The target was the integration host factor MihF, from Nocardioidaceae.

Target sequence: MTSQLGRVRARAKEEERRRQLLRRARLTEMLVIKALNALAQRGRGRRADVVAGEALRDLIGVEGVGLKEAVRLCRGEVDVAEFKRLSALGCPQSALTSTESDPKRP

Starting minibinder sequence: SEEIIKKIKNNLLDAFEEELKKEGYSDEVISIMIDVMRNAKPGDEVDDVLNDFFDRAKEKGIKLSDEELAKILLRLIEGFIDLLKAFQKAAS

Backbone model:
């Protein structure tokens, strides 16, 4: 293998790694700003809290962003407990077949 | 004005450096992270900050794994958001 070909391949690989890390970081920043804006609206009603929860779930969906990192990125707007509470809102775990035991019979 | 912004920035950087030491970052990584944050300007984007880190780390010959880099970049974003908030507050 020529040393020149090996150098070209190594540089290309490093540039791709850098691009991937930058893209992930930019996505993270965008999602942090989205989360901070949604958190600023929370408490105005259940829908606003659900929107905040969606933003928080999107944030921890980024590779390498765990719960601890996500809470830190929110810069004190929420603690771990509030993060978990909000991110659980509007989750499909709520039964779609809520208690419909109401009979149609008068 | 400019002196107030510089003072606020220096206070933020001192706190940031102390936090990084407690979190176990090496002195050379901390030095680069502080230099990047000191060079950051109100009009910069996250890409500018992160590219500055890559350039400085390469210049110093520091080898970091993908896991280390990802962790450092997230920590830089955290600090950069604080810096942007401080810039906005000072401009208001």
């Amino acid at each position: 293998m020529t040393s020149q070909l090996g150098r070209v391949r190594a540089r290309a690989k490093e540039e791709e790694r850098r691009r991937q890390l930058l893209r992930r970081a930019r996505l993270t920043e965008m999602l942090v700003i989205k989360a901070l804006n949604a958190l600023a609206q929370r408490g105005r009603g259940r829908r606003a809290d659900v929107v905040a929860g969606e933003a928080l779930r999107d944030l921890i969906g980024v590779e390498g962003v765990g719960l601890k990192e996500a809470v830190r990125l929110c810069r004190g707007e929420v603690d771990v407990a509030e993060f978990k509470r909000l991110s659980a809102l509007g989750c499909p775990q709520s039964a779609l077949t809520s208690t419909e035991s109401d009979p149609k019979r008068p | 004005s400019e002196e107030i912004i510089k003072k606020i920035k220096n206070n933020l950087l001192d706190a940031f450096e102390e936090e990084l030491k407690k979190e176990g970052y090496s002195d050379e990584v901390i030095s680069i992270m502080i230099d990047v944050m000191r060079n950051a300007k109100p009009g910069d984007e996250v890409d500018d900050v992160l590219n500055d880190f890559f350039d400085r780390a390469k210049e110093k010959g520091i080898k970091l794994s993908d896991e280390e880099l990802a962790k450092i970049l997230l920590r830089l974003i955290e600090g950069f958001i604080d810096l942007l908030k401080a810039f906005q507050k000072a401009a208001s």

Nothing here was measured: every structure and every outcome is a computed prediction.

## Variant 1: position 82

The first mutation changed the binder's aspartate 82 to glutamate. In helix 4, Asp82 had rested against target Arg75 and formed a salt bridge with it.

The predicted binding outcome, with the starting design as the point of comparison, was a loss, so that design remained the current lead. The variant could not be placed reliably on the target. Since the charge was unchanged, the extra length may have been the problem.

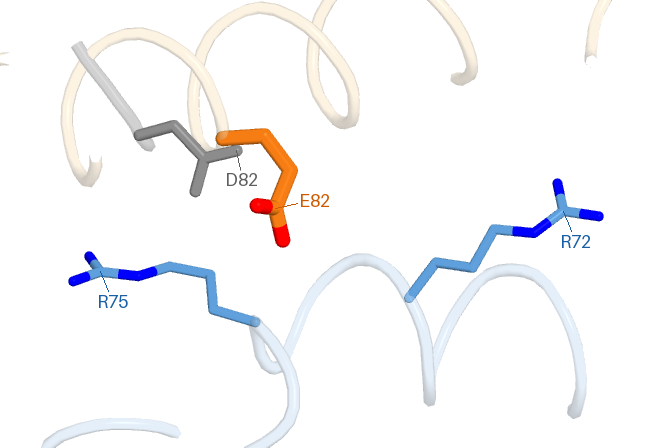
Aspartate 82 to glutamate, with the old side chain in gray, the new one in orange, and target Arg72 and Arg75 in blue. Dashes in these pictures mark polar contacts in a single prediction; only those that persist from model to model count as bonds in the text.

## Variant 2: positions 73 and 74

Next came two mutations in binder helix 4, leucine 73 to aspartate and leucine 74 to glutamate. These leucines had touched target Leu21 and Thr28, respectively.

The prediction flagged the pair as probably looser than the current lead, and no dependable binding arrangement emerged. Putting charges where nonpolar side chains had packed was a likely cost, though the two mutations' shares could not be separated here.

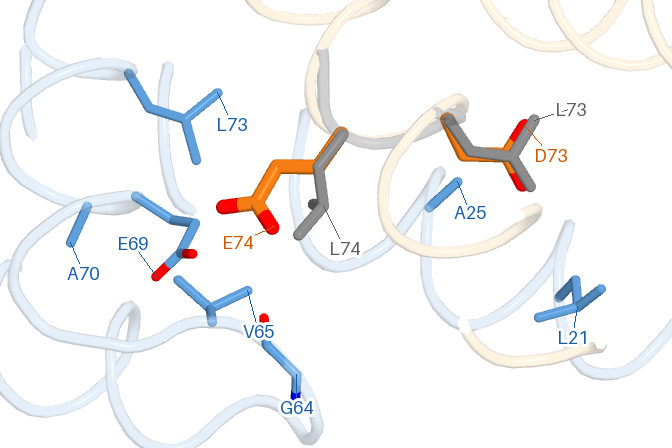
Leucine 73 to aspartate and leucine 74 to glutamate, overlaid on the earlier design's pose near target Leu21, Ala25, Val65 and Glu69.

## Variant 3: position 64

In a binder loop, the mutation was leucine 64 to lysine. Leu64 had made a backbone hydrogen bond to target Arg17.

This variant behaved as a compromised binder in the prediction, and the current lead stood. Its placement was too uncertain to read contacts from, so repulsion between the lysine and target Arg17 was only a possibility.

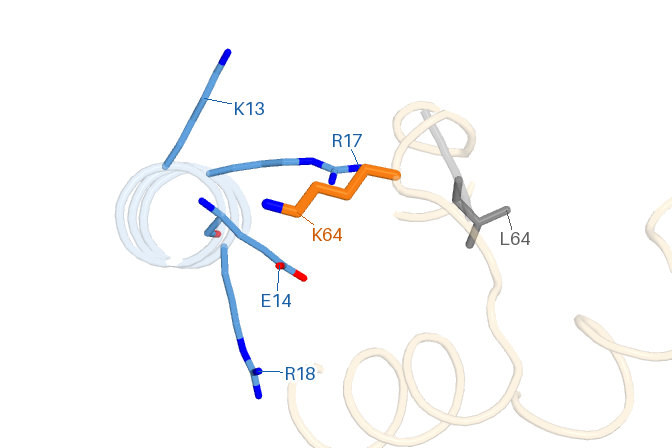
Leucine 64 to lysine, overlaid on the earlier design's pose near target Lys13, Glu14, Arg17 and Arg18.

## Variant 4: position 46

Over in binder helix 3 came valine 46 to leucine. The valine had sat against target Arg26 and Glu29.

Compared with the current lead, the computed outcome was a large gain, and the mutation was carried forward. Leu46 packed against target Ala25 and Glu29. Binder Ile77 also picked up target Thr28 and Leu73, while binder Leu50 let go of Ala25. The longer nonpolar side chain probably helped both binder helices settle against the target.

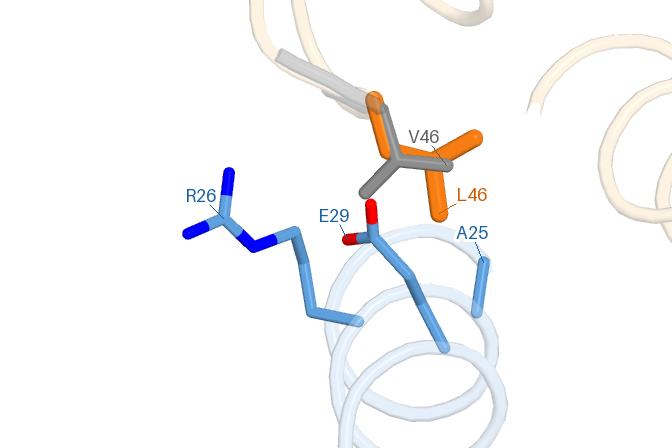
Valine 46 to leucine, beside target Ala25, Arg26 and Glu29.

## Variant 5: positions 23 and 82

This variant combined glutamate 23 to aspartate, in binder helix 1, with aspartate 82 to glycine, in helix 4. The old residues had formed salt bridges with target Arg72 and Arg75, respectively.

The pair was flagged as probably tighter in the prediction, and the variant became the current lead. Yet Asp23 had no lasting target contact, Gly82 only grazed target Arg75, and binder Glu78 lost its contact with target Leu73. The contacts did not explain the gain, and neither mutation could be credited alone.

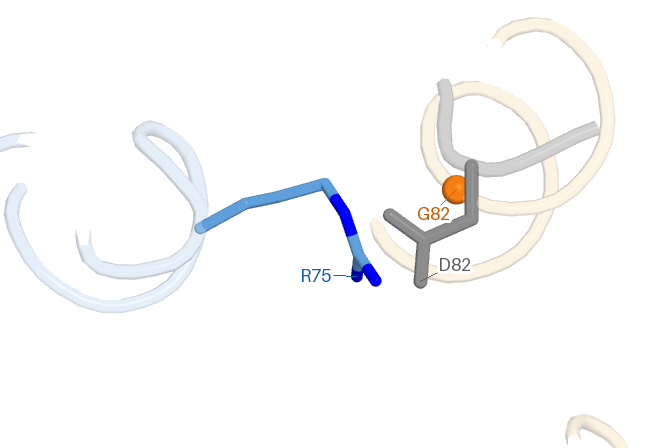
Aspartate 82 to glycine, beside target Arg75.

## Variant 6: position 69

Then came leucine 69 to arginine, in binder helix 4, where the leucine had leaned on target Leu21.

As modelled, the variant behaved about like the current lead and was not kept. Arg69 still touched Leu21 and added a salt bridge to target Glu14, but it also lay near target Arg17. Attraction and repulsion may have cancelled out.

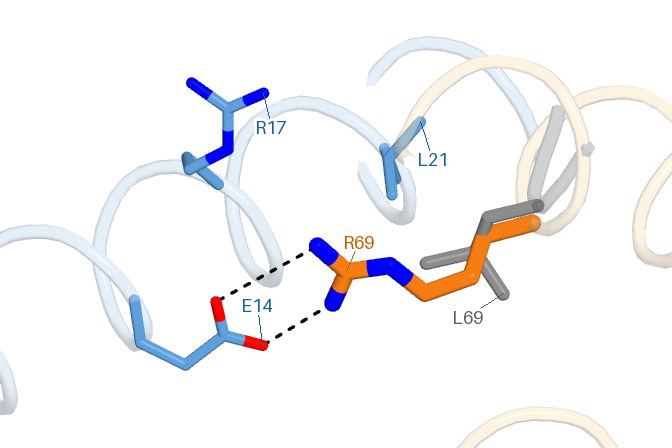
Leucine 69 to arginine, with target Glu14, Arg17 and Leu21.

## Variant 7: position 69

The same binder site, with its contact to target Leu21, was changed from leucine 69 to lysine.

The predicted outcome against the current lead was a wash, so leucine stayed. Lys69 also packed against Leu21, suggesting that the hydrocarbon stretch of a lysine could stand in for leucine here.

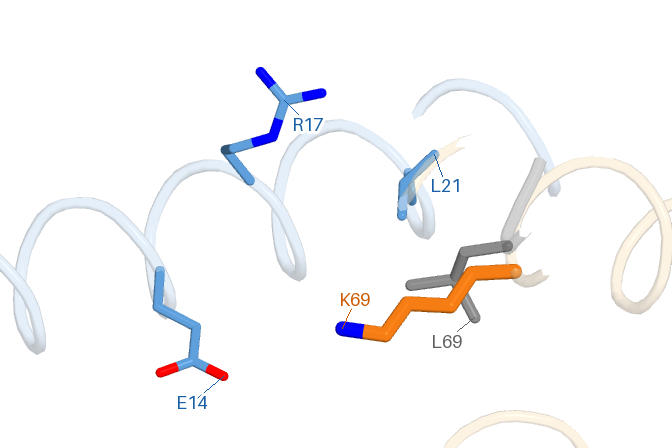
Leucine 69 to lysine, with target Glu14, Arg17 and Leu21.

## Variant 8: positions 47 and 81

Two binder helices changed at once, with aspartate 47 to proline in helix 3 and isoleucine 81 to threonine in helix 4. Asp47 had packed against target Arg26 and paired with its charge, while Ile81 had touched target Val32.

The prediction flagged this pair as probably far looser than the current lead. Pro47 touched Arg26 without a salt bridge, and Thr81 left Val32, only brushing target Glu29 and Arg75. Lost charge pairing, helix strain from proline and lost nonpolar packing could each have contributed.

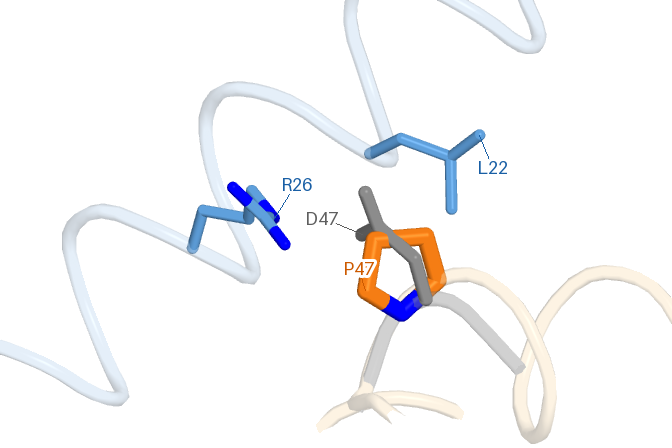
Aspartate 47 to proline, near target Leu22 and Arg26.

## Variant 9: positions 47 and 82

Here the binder's mutations were aspartate 47 to tyrosine and glycine 82 to tryptophan. Asp47 had its salt bridge with target Arg26, and Gly82 had hardly reached target Arg75.

The variant behaved as a poorer binder in the computation and was set aside. Tyr47 lay against target Leu22 and Arg26, and Trp82 against target Arg75. Binder Glu19 gained a salt bridge to that same Arg75, and binder Ile81 reached target Glu29. Apparently the added contacts did not repay the lost bridge to Arg26, the added bulk, or both.

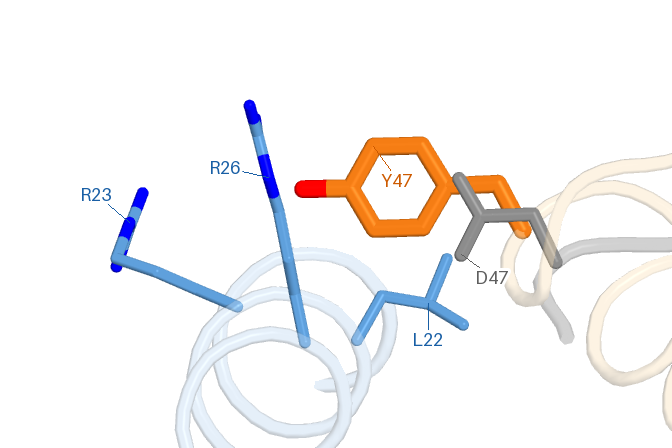
Aspartate 47 to tyrosine, near target Leu22, Arg23 and Arg26.

## Variant 10: positions 54 and 69

Phenylalanine 54 to lysine, in binder helix 3, came together with leucine 69 to tyrosine. Phe54 had nestled among target Arg18, Leu21 and Leu22, and Leu69 had shared Leu21.

The computed outcome, set against the current lead, was a large loss. No trustworthy complex was obtained. Trading an aromatic ring for a positive charge beside two leucines and an arginine was a plausible cause, although the tyrosine could also have mattered.

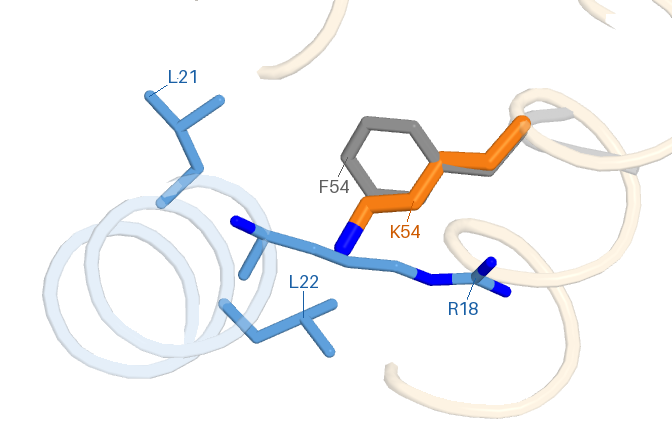
Phenylalanine 54 to lysine, overlaid on the earlier design's pose with target Arg18, Leu21 and Leu22.

## Variant 11: position 74

Leucine 74 to glutamate now appeared on its own. In the current lead, this binder leucine touched target Val65 and Glu69.

The mutation was flagged as probably much looser in the prediction and was dropped. Glu74 sat close to target Glu69, so the likely reason was that nonpolar packing had given way to repulsion between two acids.

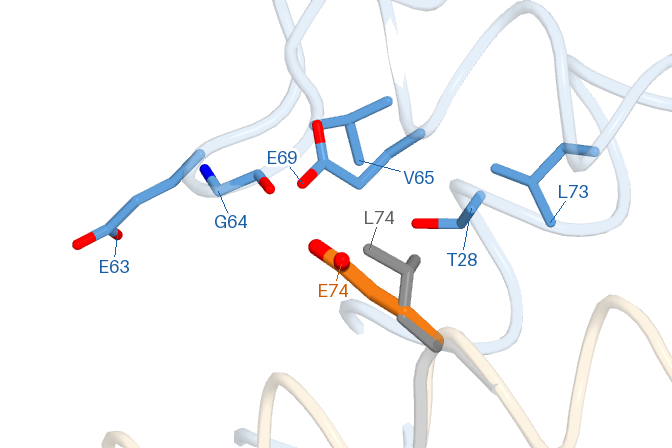
Leucine 74 to glutamate, with target residues including Thr28, Val65, Glu69 and Leu73.

## Variant 12: position 54

The next mutation was phenylalanine 54 to aspartate, at the binder site that met target Arg18, Leu21 and Leu22.

In the model, this variant behaved as a severely compromised binder relative to the current lead. Asp54 formed a salt bridge with Arg18, but the binder shifted. Its Asn51 lost a hydrogen bond to Arg18, its Asp55 lost a salt bridge to the same residue, and its Arg75 came away from target Arg72. A new charge pair seemed a poor substitute for a ring covering the target's leucines.

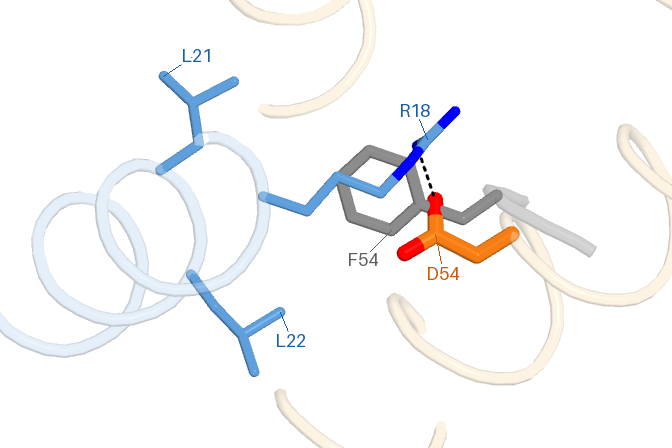
Phenylalanine 54 to aspartate, with target Arg18, Leu21 and Leu22.

## Variant 13: position 69

Back in binder helix 4, leucine 69 to asparagine replaced a side chain resting on target Leu21.

With the current lead as the reference, the predicted outcome was a wash, and the mutation was not adopted. Asn69 still reached Leu21, which suggested that this contact did not require a strongly hydrophobic residue.

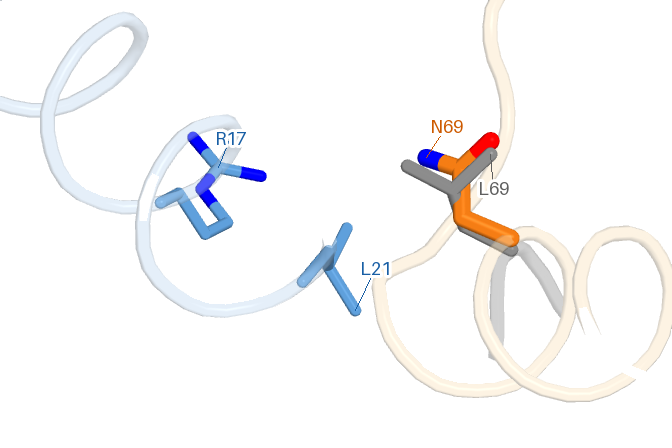
Leucine 69 to asparagine, beside target Arg17 and Leu21.

## Variant 14: position 78

Further along that helix came glutamate 78 to aspartate. Binder Glu78 had lain against target Arg72 and formed a salt bridge with it.

The prediction flagged this one as probably indistinguishable from the current lead, which stayed. Asp78 touched target Arg72 and Arg75, making a salt bridge and a backbone hydrogen bond with the latter. The shorter acid appeared to change partners at little cost.

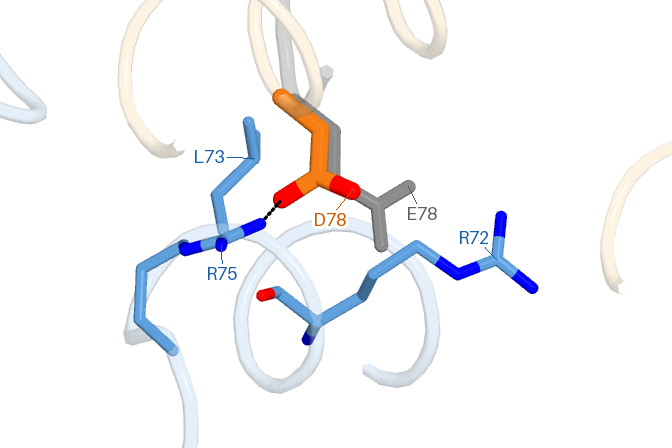
Glutamate 78 to aspartate, with target Arg72, Leu73 and Arg75.

## Variant 15: position 46

In binder helix 3, the mutation was leucine 46 to glutamine. Leu46 had packed against target Ala25 and Glu29.

The variant behaved as a much weaker binder in the prediction, and leucine was retained. Gln46 hydrogen-bonded to the Ala25 backbone and to Glu29, which it still lay against. Those bonds probably could not offset the cost of taking a polar amide out of water and giving up leucine's fit.

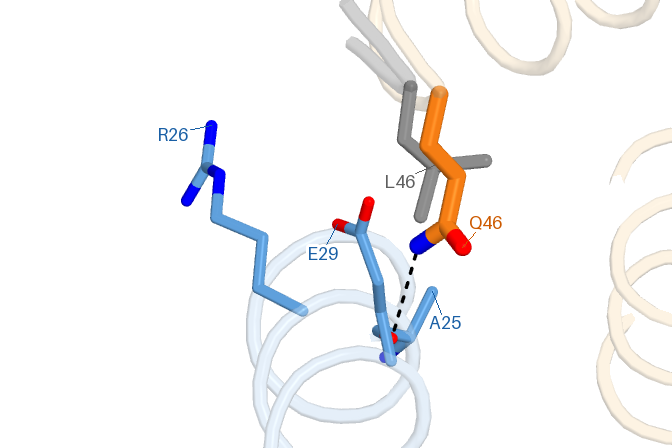
Leucine 46 to glutamine, beside target Ala25, Arg26 and Glu29.

## Variant 16: position 78

Glutamate 78 to glycine removed the binder side chain that paired with target Arg72.

The modelled outcome relative to the current lead was a wash, so glutamate stayed. Gly78 made only glancing contact with target Leu73 and Arg75. The salt bridge therefore seemed to contribute little, as is common for charge pairs exposed to water.

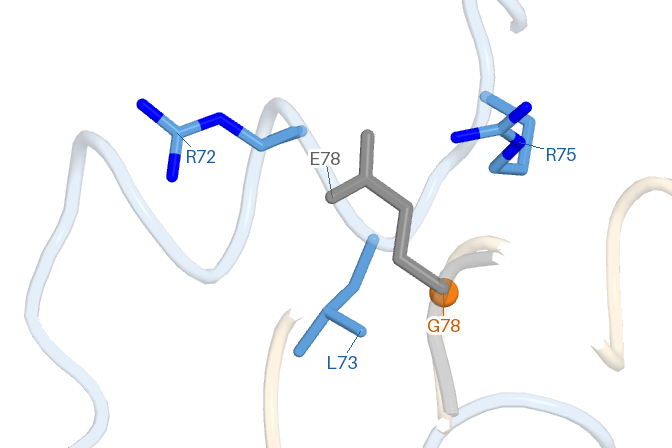
Glutamate 78 to glycine, with target Arg72, Leu73 and Arg75.

## Variant 17: position 37

In binder helix 2 came methionine 37 to histidine. Met37 had made no consistent contact with the target.

The prediction flagged it as probably tighter, and this variant became the current lead. His37 had no consistent target contact either, although binder Ile81 now touched target Arg75. An indirect adjustment of the binder's helices was possible, but the contacts gave no clear explanation.

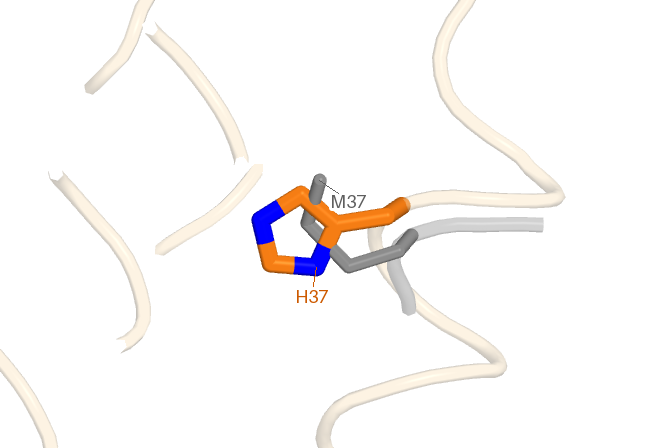
Methionine 37 to histidine, with no target residue near enough to be drawn.

## Variant 18: position 77

Isoleucine 77 to glutamine changed a residue in binder helix 4 that had fitted against target Ala25, Thr28 and Leu73.

As computed, the variant behaved as a badly compromised binder next to the current lead. Gln77 kept Ala25 and Thr28 and hydrogen-bonded to the Ala25 backbone, but it lost target Leu73. This largely nonpolar patch probably suited a branched hydrocarbon better than an amide.

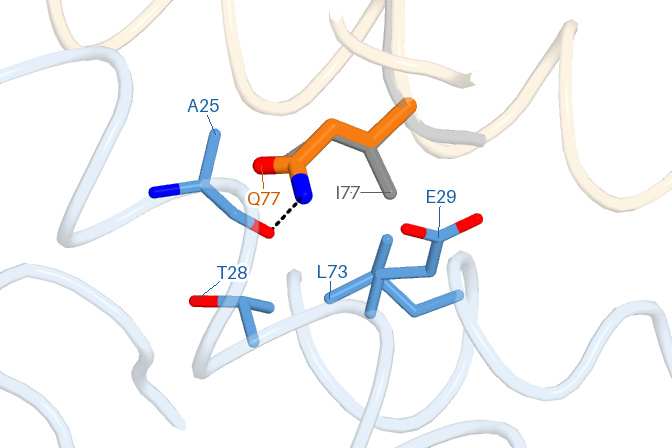
Isoleucine 77 to glutamine, with target Ala25, Thr28, Glu29 and Leu73.

## The resulting design

The best design overall was variant 17, predicted to bind far better than the start and with a confidently modelled interface. It carried glutamate 23 to aspartate, methionine 37 to histidine, valine 46 to leucine and aspartate 82 to glycine.

Final sequence: SEEIIKKIKNNLLDAFEEELKKDGYSDEVISIMIDVHRNAKPGDELDDVLNDFFDRAKEKGIKLSDEELAKILLRLIEGFIGLLKAFQKAAS

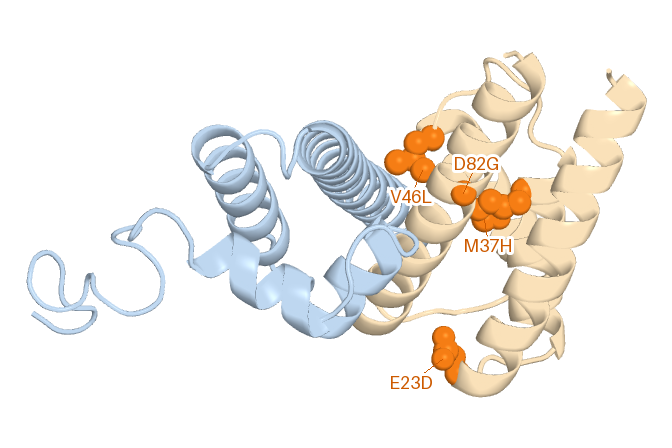
The final complex, with the target in pale blue, the binder in pale orange, and side chains that differ from the start as orange spheres.

So what did this target want? Above all, the predictions favored nonpolar packing from binder helices 3 and 4. That meant leucine at 46 against target Ala25 and Glu29, phenylalanine at 54 over target Arg18, Leu21 and Leu22, leucine at 74 on target Val65, and isoleucine at 77 against target Ala25, Thr28 and Leu73. A single polar or charged replacement at any of these brought a large predicted loss. Binder Leu73 and Ile81 may belong in that group, but they were changed only alongside other residues.

Around that core, the final model placed binder Asp47 against target Arg26, binder Asn51 and Asp55 with target Arg18, and binder Asp66 with target Arg17. Acidic or polar side chains plausibly suited those arginines, though none of these positions was tested alone. Binder position 69 accepted arginine, lysine or asparagine, and position 78 could give up its salt bridge with little predicted effect. Histidine was favored at 37, as were aspartate at 23 and glycine at 82 together, for reasons that stayed unclear.

The predictions argued against an acid facing target Glu69, lysine at binder position 64 and glutamate at 82. Most of all, they argued against giving up a well-fitted hydrophobic side chain in the core for a new hydrogen bond or salt bridge.